# Tuning a nanobody against an antitoxin epsilon/PezA domain

The target is an antitoxin epsilon/PezA domain-containing protein from Selenomonadaceae.

Target sequence: MRTKGGDTMTLEYNVTIHLEVLREGFAELLSDIRRFKDFVGVAAMDQRHPLAIFEKQVIGLYHGILGSGYNTMADVQELKGQLIFARAYIREMETEYAGELQRTGA

Starting nanobody, numbered sequentially like the target: QVQLVESGGGLVQAGGSLRLSCAASGSISSLSHVGWYRQAPGKERELVAAIFIRSGITYYADSVKGRFTISRDNAKNTVYLQMNSLKPEDTAVYYCAARRRPFSSEYWGQGTQVTVSS

Folding the sequences together gives this model.
Amino acid sequence: MRTKGGDTMTLEYNVTIHLEVLREGFAELLSDIRRFKDFVGVAAMDQRHPLAIFEKQVIGLYHGILGSGYNTMADVQELKGQLIFARAYIREMETEYAGELQRTGA
Amino acid sequence: QVQLVESGGGLVQAGGSLRLSCAASGSISSLSHVGWYRQAPGKERELVAAIFIRSGITYYADSVKGRFTISRDNAKNTVYLQMNSLKPEDTAVYYCAARRRPFSSEYWGQGTQVTVSS
Repeated sequence: MRTKGGDTMTLEYNVTIHLEVLREGFAELLSDIRRFKDFVGVAAMDQRHPLAIFEKQVIGLYHGILGSGYNTMADVQELKGQLIFARAYIREMETEYAGELQRTGA
Repeated sequence: QVQLVESGGGLVQAGGSLRLSCAASGSISSLSHVGWYRQAPGKERELVAAIFIRSGITYYADSVKGRFTISRDNAKNTVYLQMNSLKPEDTAVYYCAARRRPFSSEYWGQGTQVTVSS
């Protein structure tokens, strides 16, 4: 018995579906960055702080996806890599912050 | 400036192994991360594996997880990609790339060919 749903389920090759997934990933990441910045107390004027630089880059990518600045499979692959690196980077920074609290154990 | 030179590519039978090296001209401790990318004919370049230099955190693409291992030797300023259980679909030009800071300009090697025959 054949169904009609099979032809519409090639979503893994659909650039639009991939970009929707990536948009949600970057939005979640941006929320996590902002929460961590608030937690560690990054000054609003400290544009050189690694978290501030990181947030600015993530904002740019997120707005690029919203603004239809990306529309090819090559764009999808680039954004996937950037999301992977960005997620690992925030984990690294969280780990280092926890380690600094331990070392300064004031 | 950092220069990256890949080596270790070649022709290998399916099921075989190769070890790629990415040698940096300067200290890798000044880098945020090093990644291995590959590009097969007619396909877009994809990130295969990466290592964050300070923390040692690693990433692997699902297609290579369990078969490839990325590692570093800070004293030799070299990052390695051990590739085991190679398949014909692993055939590609492999590139290493690095950044000093997240989202800064990337430094790229010239690439090394890996060919896996069936």

All structures and outcomes here are a model's predictions, and none has been tested by experiment.

## 1. R54Y

Would you keep the R54Y mutant or drop it? Drop it; predicted binding suffers. The swap replaces flexible, positively charged Arg54 in the binder's CDR2 loop with a neutral aromatic residue. The model cannot place either version reliably on the target, so no contact explains the loss. The starting design remains the parent, the best so far.

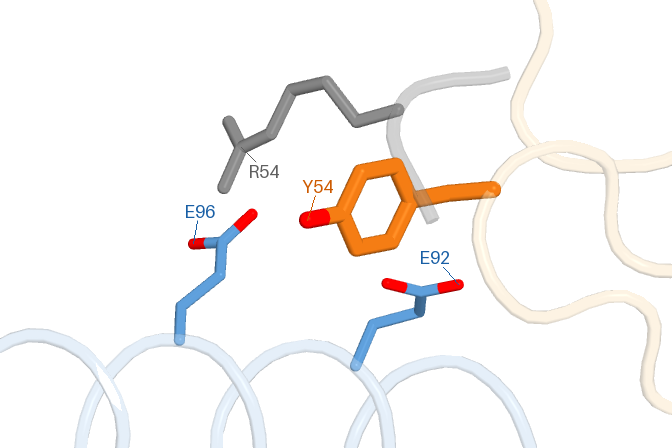
R54Y near target Glu92 and Glu96, with the old side chain gray, the new one orange and target residues blue. In every panel, a dashed line is a polar contact in that particular model; only those that persist from model to model count as bonds in the text.

## 2. R54H

Does R54H leave binding unchanged? No, predicted binding goes down. Histidine is polar, but shorter than arginine and mostly uncharged at neutral pH. Charge or reach may therefore matter here, though the docking is again too uncertain to tell.

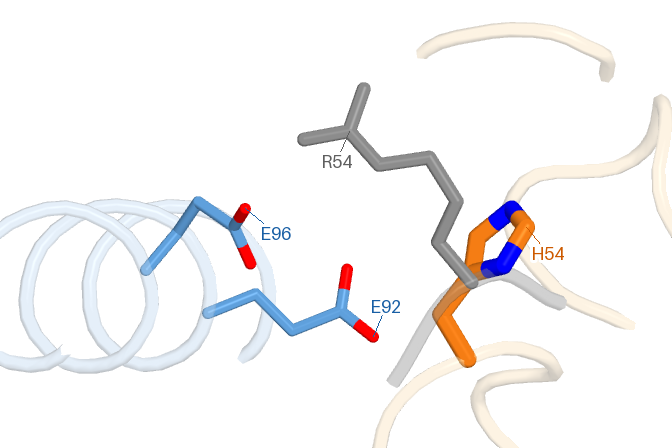
R54H with target Glu92 and Glu96.

## 3. P102Q

What does P102Q do to binding? It is predicted to impair it. Proline restricts the backbone, so glutamine may loosen the binder's CDR3 loop. That is only an inference, since neither structure offers dependable contacts.

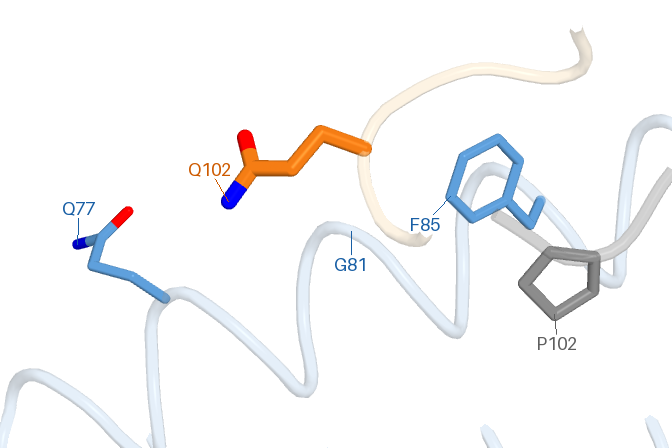
P102Q with target Gln77, Gly81 and Phe85, the old binder laid onto the new pose.

## 4. R54A

Is R54A a swap to keep? No, drop it; computed binding suffers. Alanine trims this CDR2 side chain to a methyl group, and the binding mode stays unresolved. Large, medium and small replacements have all fared worse, suggesting that arginine's charge or reach helps the starting design.

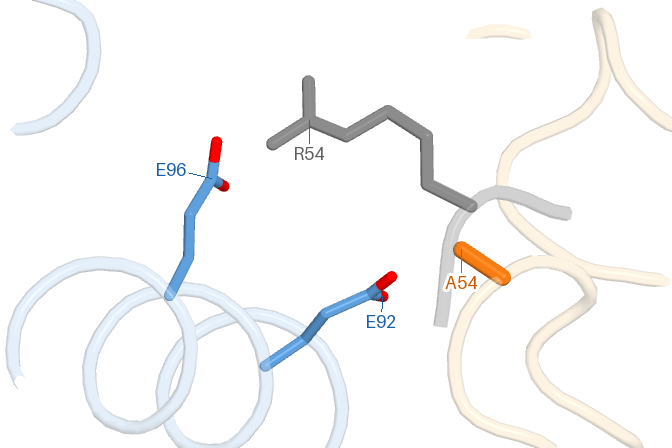
R54A alongside target Glu92 and Glu96.

## 5. I57S + F103W

Does binding stay the same with I57S + F103W? No, it is expected to fall. The binder's CDR2 trades a branched, greasy side chain for a small polar one, while its CDR3 gains a larger ring system. With paired swaps and no trustworthy placement, neither can be blamed alone.

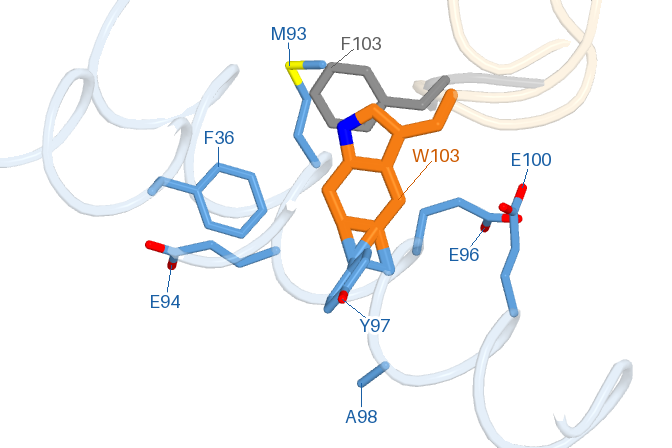
F103W with target Phe36, Met93, Glu94, Glu96, Tyr97, Ala98 and Glu100, the old binder laid onto the new pose.

## 6. P102L

How does P102L affect binding? It weakens it in the model. No firm contacts emerge for this CDR3 position. Since hydrophobic leucine and polar glutamine both lose to proline, the backbone constraint may count for more than polarity.

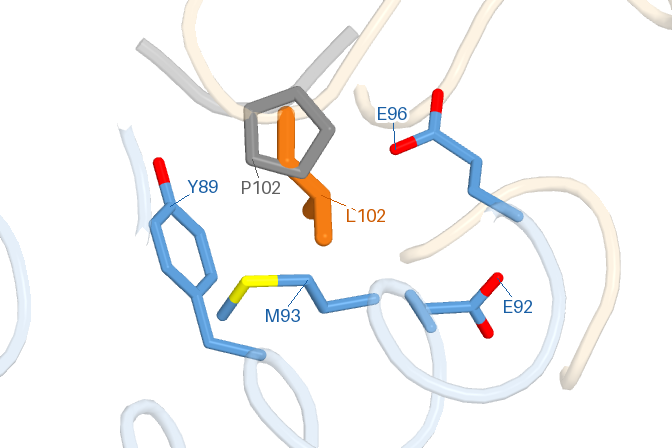
P102L with target Tyr89, Glu92, Met93 and Glu96, the old binder laid onto the new pose.

## 7. I57D + F103G

Would you keep I57D + F103G or drop it? Drop it; modelled binding suffers. The mutant puts a negative charge in CDR2 and strips an aromatic ring from CDR3. Either could be costly, but the uncertain docking cannot separate them.

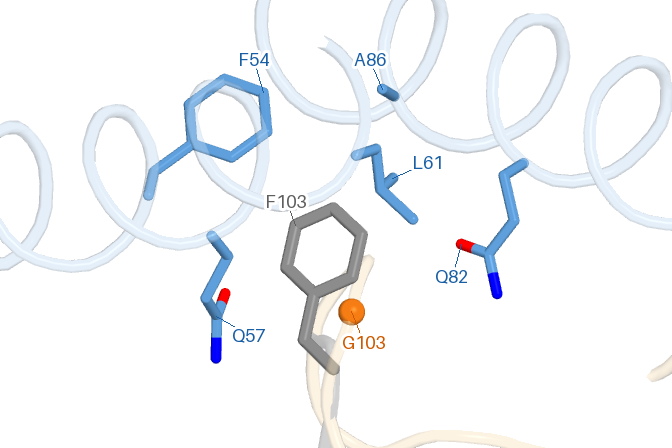
F103G with target Phe54, Gln57, Leu61, Gln82 and Ala86.

## 8. I57A

Does I57A leave binding unchanged? No, predicted binding goes up. The model now settles on a placement, yet the binder's Ala57 makes no consistent contact with the target, so direct contacts do not explain the gain. Perhaps isoleucine's bulk obstructed CDR2. The earlier serine and aspartate each came with a second swap, so they do not test that idea. I57A becomes the parent.

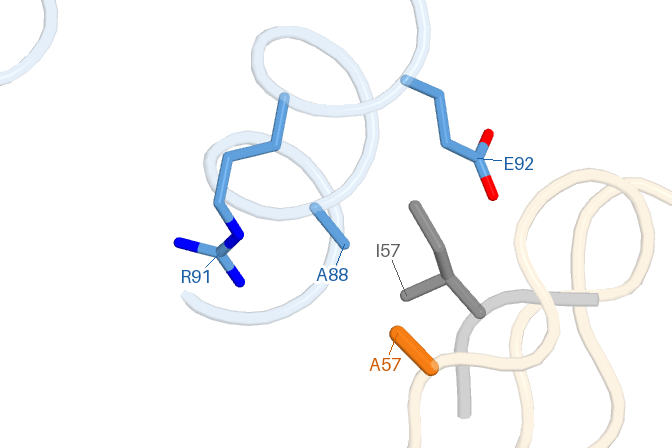
I57A with target Ala88, Arg91 and Glu92.

## 9. Y59G + R101K

What does Y59G + R101K do to binding? It is predicted to enhance it. In CDR2, Tyr59 rests against target Ile84, whereas Gly59 only grazes Ile84 and Ala88. In CDR3, neither arginine nor lysine at 101 holds a lasting contact.

The wider interface shifts. Binder Glu44, Leu47 and Phe52 gain packing against target Gln77, Gly81 and Tyr89, respectively. Binder Arg99 loses its salt bridge to target Glu78, and binder Phe103 leaves target Leu61. Removing the tyrosine may let the nanobody reseat on the helical surface, but neither swap is tested alone. Both join I57A in the parent.

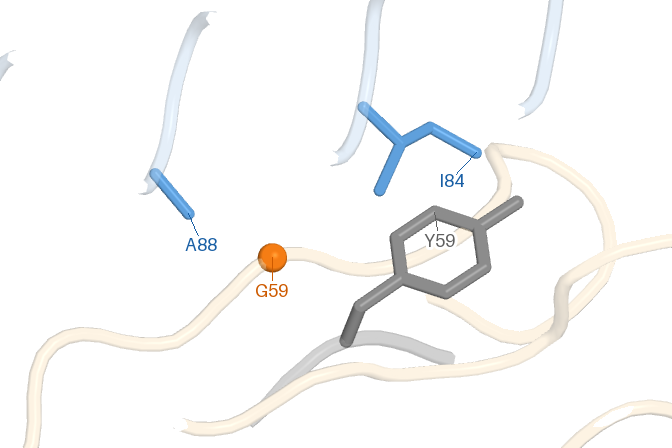
Y59G with target Ile84 and Ala88.

## 10. A57L

Should A57L stay or go? It should go; predicted binding suffers badly. In the current parent, CDR2's Ala57 packs against target Arg91. With leucine, the model no longer finds a reliable fit. Alanine has now beaten both isoleucine and leucine, suggesting little room at this spot.

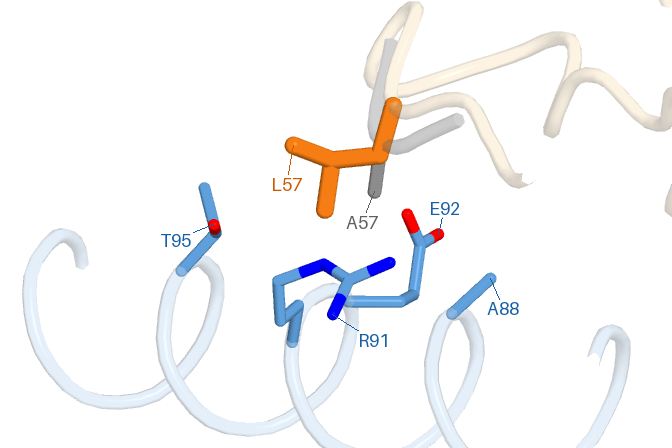
A57L with target Ala88, Arg91, Glu92 and Thr95.

## 11. G59Y + F103L

Is binding unchanged by G59Y + F103L? No, computed binding drops sharply. The parent's Gly59 just brushes target Ile84 and Ala88, while its Phe103 nestles against target Phe54, Gln57 and Tyr89. The mutant has no well-defined placement. Restored bulk in CDR2, the missing ring in CDR3, or both could be responsible.

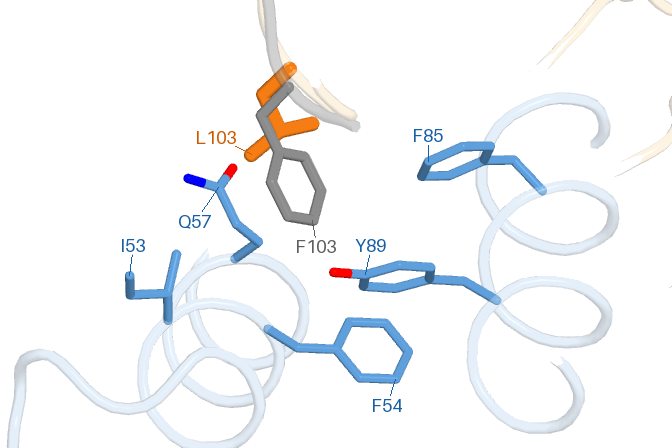
F103L with target Ile53, Phe54, Gln57, Phe85 and Tyr89, the mutant laid onto the parent's pose.

## 12. F103L

What does F103L do on its own? It severely impairs predicted binding, and the docking becomes uncertain. Leucine is hydrophobic too, but lacks the broad, flat face that Phe103 presents to target Phe54, Gln57 and Tyr89, so aromatic packing probably matters. This swap is enough to cause a large loss, which leaves the role of G59Y unresolved.

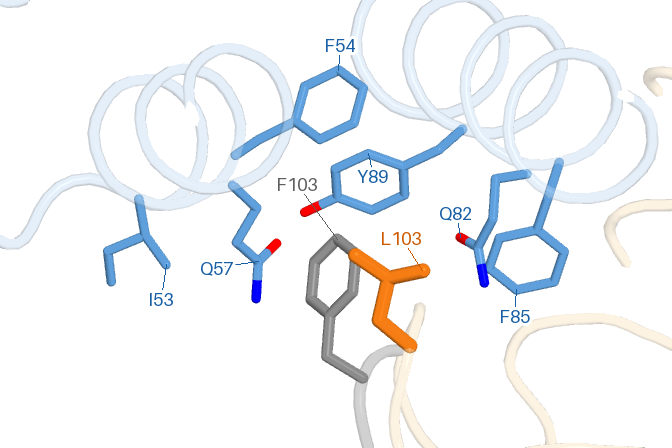
F103L with target Ile53, Phe54, Gln57, Gln82, Phe85 and Tyr89.

## 13. F52W

Would you keep the F52W mutant or drop it? Drop it; binding is expected to suffer greatly. Phe52 in the binder's CDR2 lies against target Ala88, Tyr89 and Glu92. Tryptophan preserves aromatic character, yet the model loses its clear binding mode. The double ring may be too large for this site.

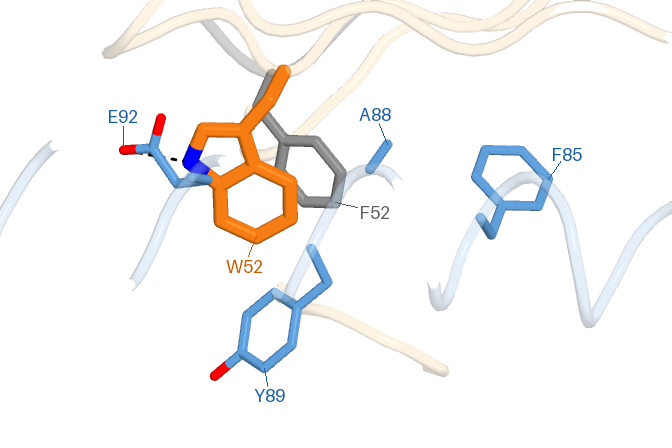
F52W with target Phe85, Ala88, Tyr89 and Glu92.

## 14. H33M + R99M

Does H33M + R99M leave binding unchanged? No, modelled binding falls steeply. His33 in the binder's CDR1 packs against target Phe85, which Arg99 in CDR3 only skims. Methionine might seem a good neighbour for a phenyl ring, but the mutant cannot be placed with confidence. The lost histidine ring, the lost charge, or both may be the cause.

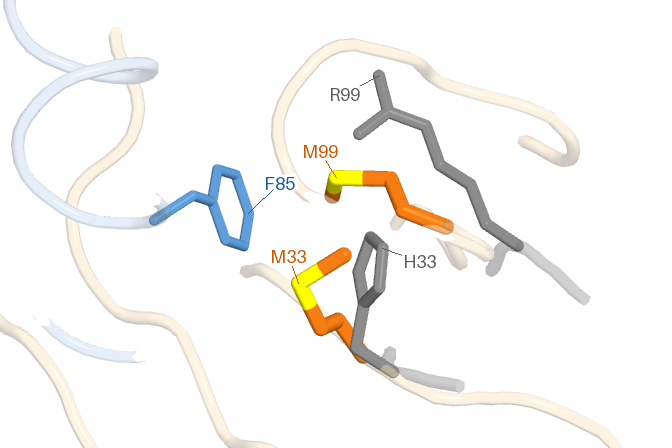
H33M + R99M with target Phe85.

## 15. F52L

How does F52L affect binding? It is predicted to weaken it greatly. The binder's packing against target Ala88, Tyr89 and Glu92 gives way to an unresolved pose. With both smaller leucine and larger tryptophan faring poorly, the site appears to suit the size and flat shape of phenylalanine.

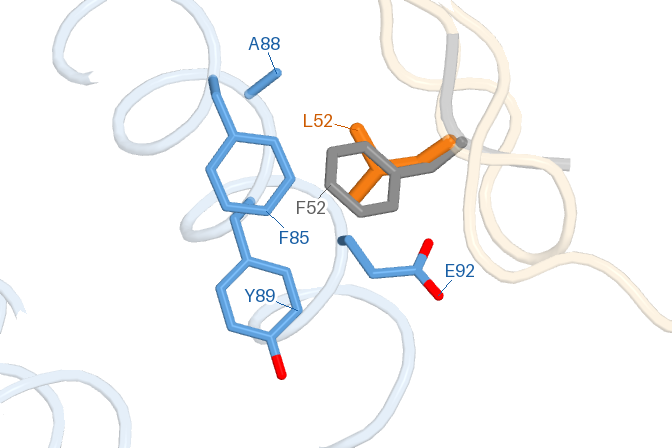
F52L with target Phe85, Ala88, Tyr89 and Glu92, the mutant laid onto the parent's pose.

## 16. S55Y

Would you keep S55Y or drop it? Keep it; predicted binding improves greatly. Ser55 in CDR2 hydrogen-bonds to target Glu92 through both side chain and backbone, and touches Glu92 and Thr95. Tyr55 gives up the side-chain bond but retains the backbone one and extends the packing to target Glu96.

Binder Gly56 and Ala57 also gain backbone hydrogen bonds to Glu92, while binder Arg54 loses its salt bridge to Glu96. The ring plausibly settles the loop against the helix, and the new contacts seem to outweigh those lost. S55Y is carried forward.

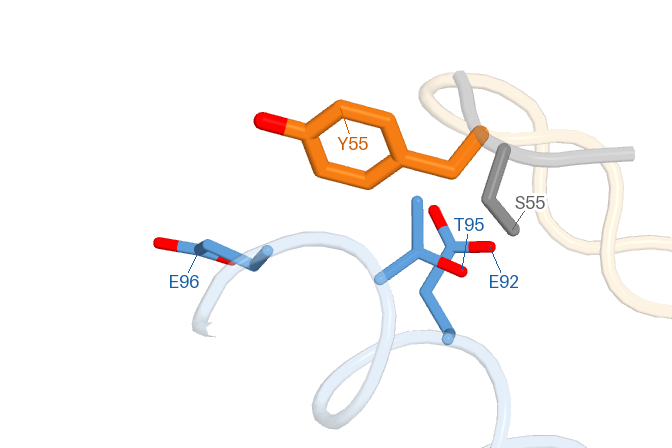
S55Y with target Glu92, Thr95 and Glu96.

## What this target wants from a binder

The best design is I57A + Y59G + R101K + S55Y. It has a confidently modelled interface and is predicted to bind far better than the start.

Final sequence: QVQLVESGGGLVQAGGSLRLSCAASGSISSLSHVGWYRQAPGKERELVAAIFIRYGATGYADSVKGRFTISRDNAKNTVYLQMNSLKPEDTAVYYCAARRKPFSSEYWGQGTQVTVSS

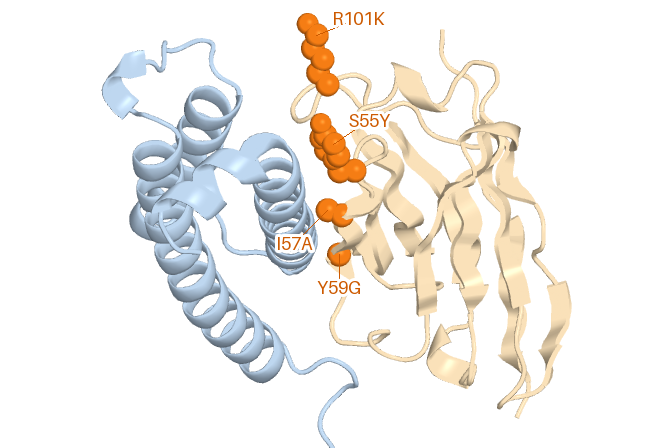
The final complex, with the target pale blue, the binder pale orange and side chains that differ from the start shown as orange spheres.

The predictions favor a binder that covers the target's helical surface around Phe85. Binder His33, Tyr37, Leu47 and Ala50 surround that ring, with Leu47 also meeting target Gly81 and Ile84. Framework Glu44 extends the interface to target Met73, Ala74 and Gln77. Of these binder residues, only His33 is varied, and never alone.

Around target Tyr89, the model prefers phenylalanine at binder positions 52 and 103, with proline at 102. Phe52 also covers target Ala88 and Glu92, while Phe103 reaches target Ile53, Phe54 and Gln57.

In CDR2, the predictions favor tyrosine at 55 and a small alanine at 57. The backbone of binder residues 55 to 57 hydrogen-bonds to target Glu92, and that of Thr58 to target Arg91. Gly59 and Lys101 are supported only as a pair.

The computed results argue against leucine at 52 or 103, tryptophan at 52, bulky aliphatic residues at 57, and methionines at 33 and 99 together. Replacing Arg54 or Pro102 also fares poorly, though only the uncertainly docked start tests this. Overall, close-fitting rings and backbone hydrogen bonds appear to matter more here than preserving salt bridges.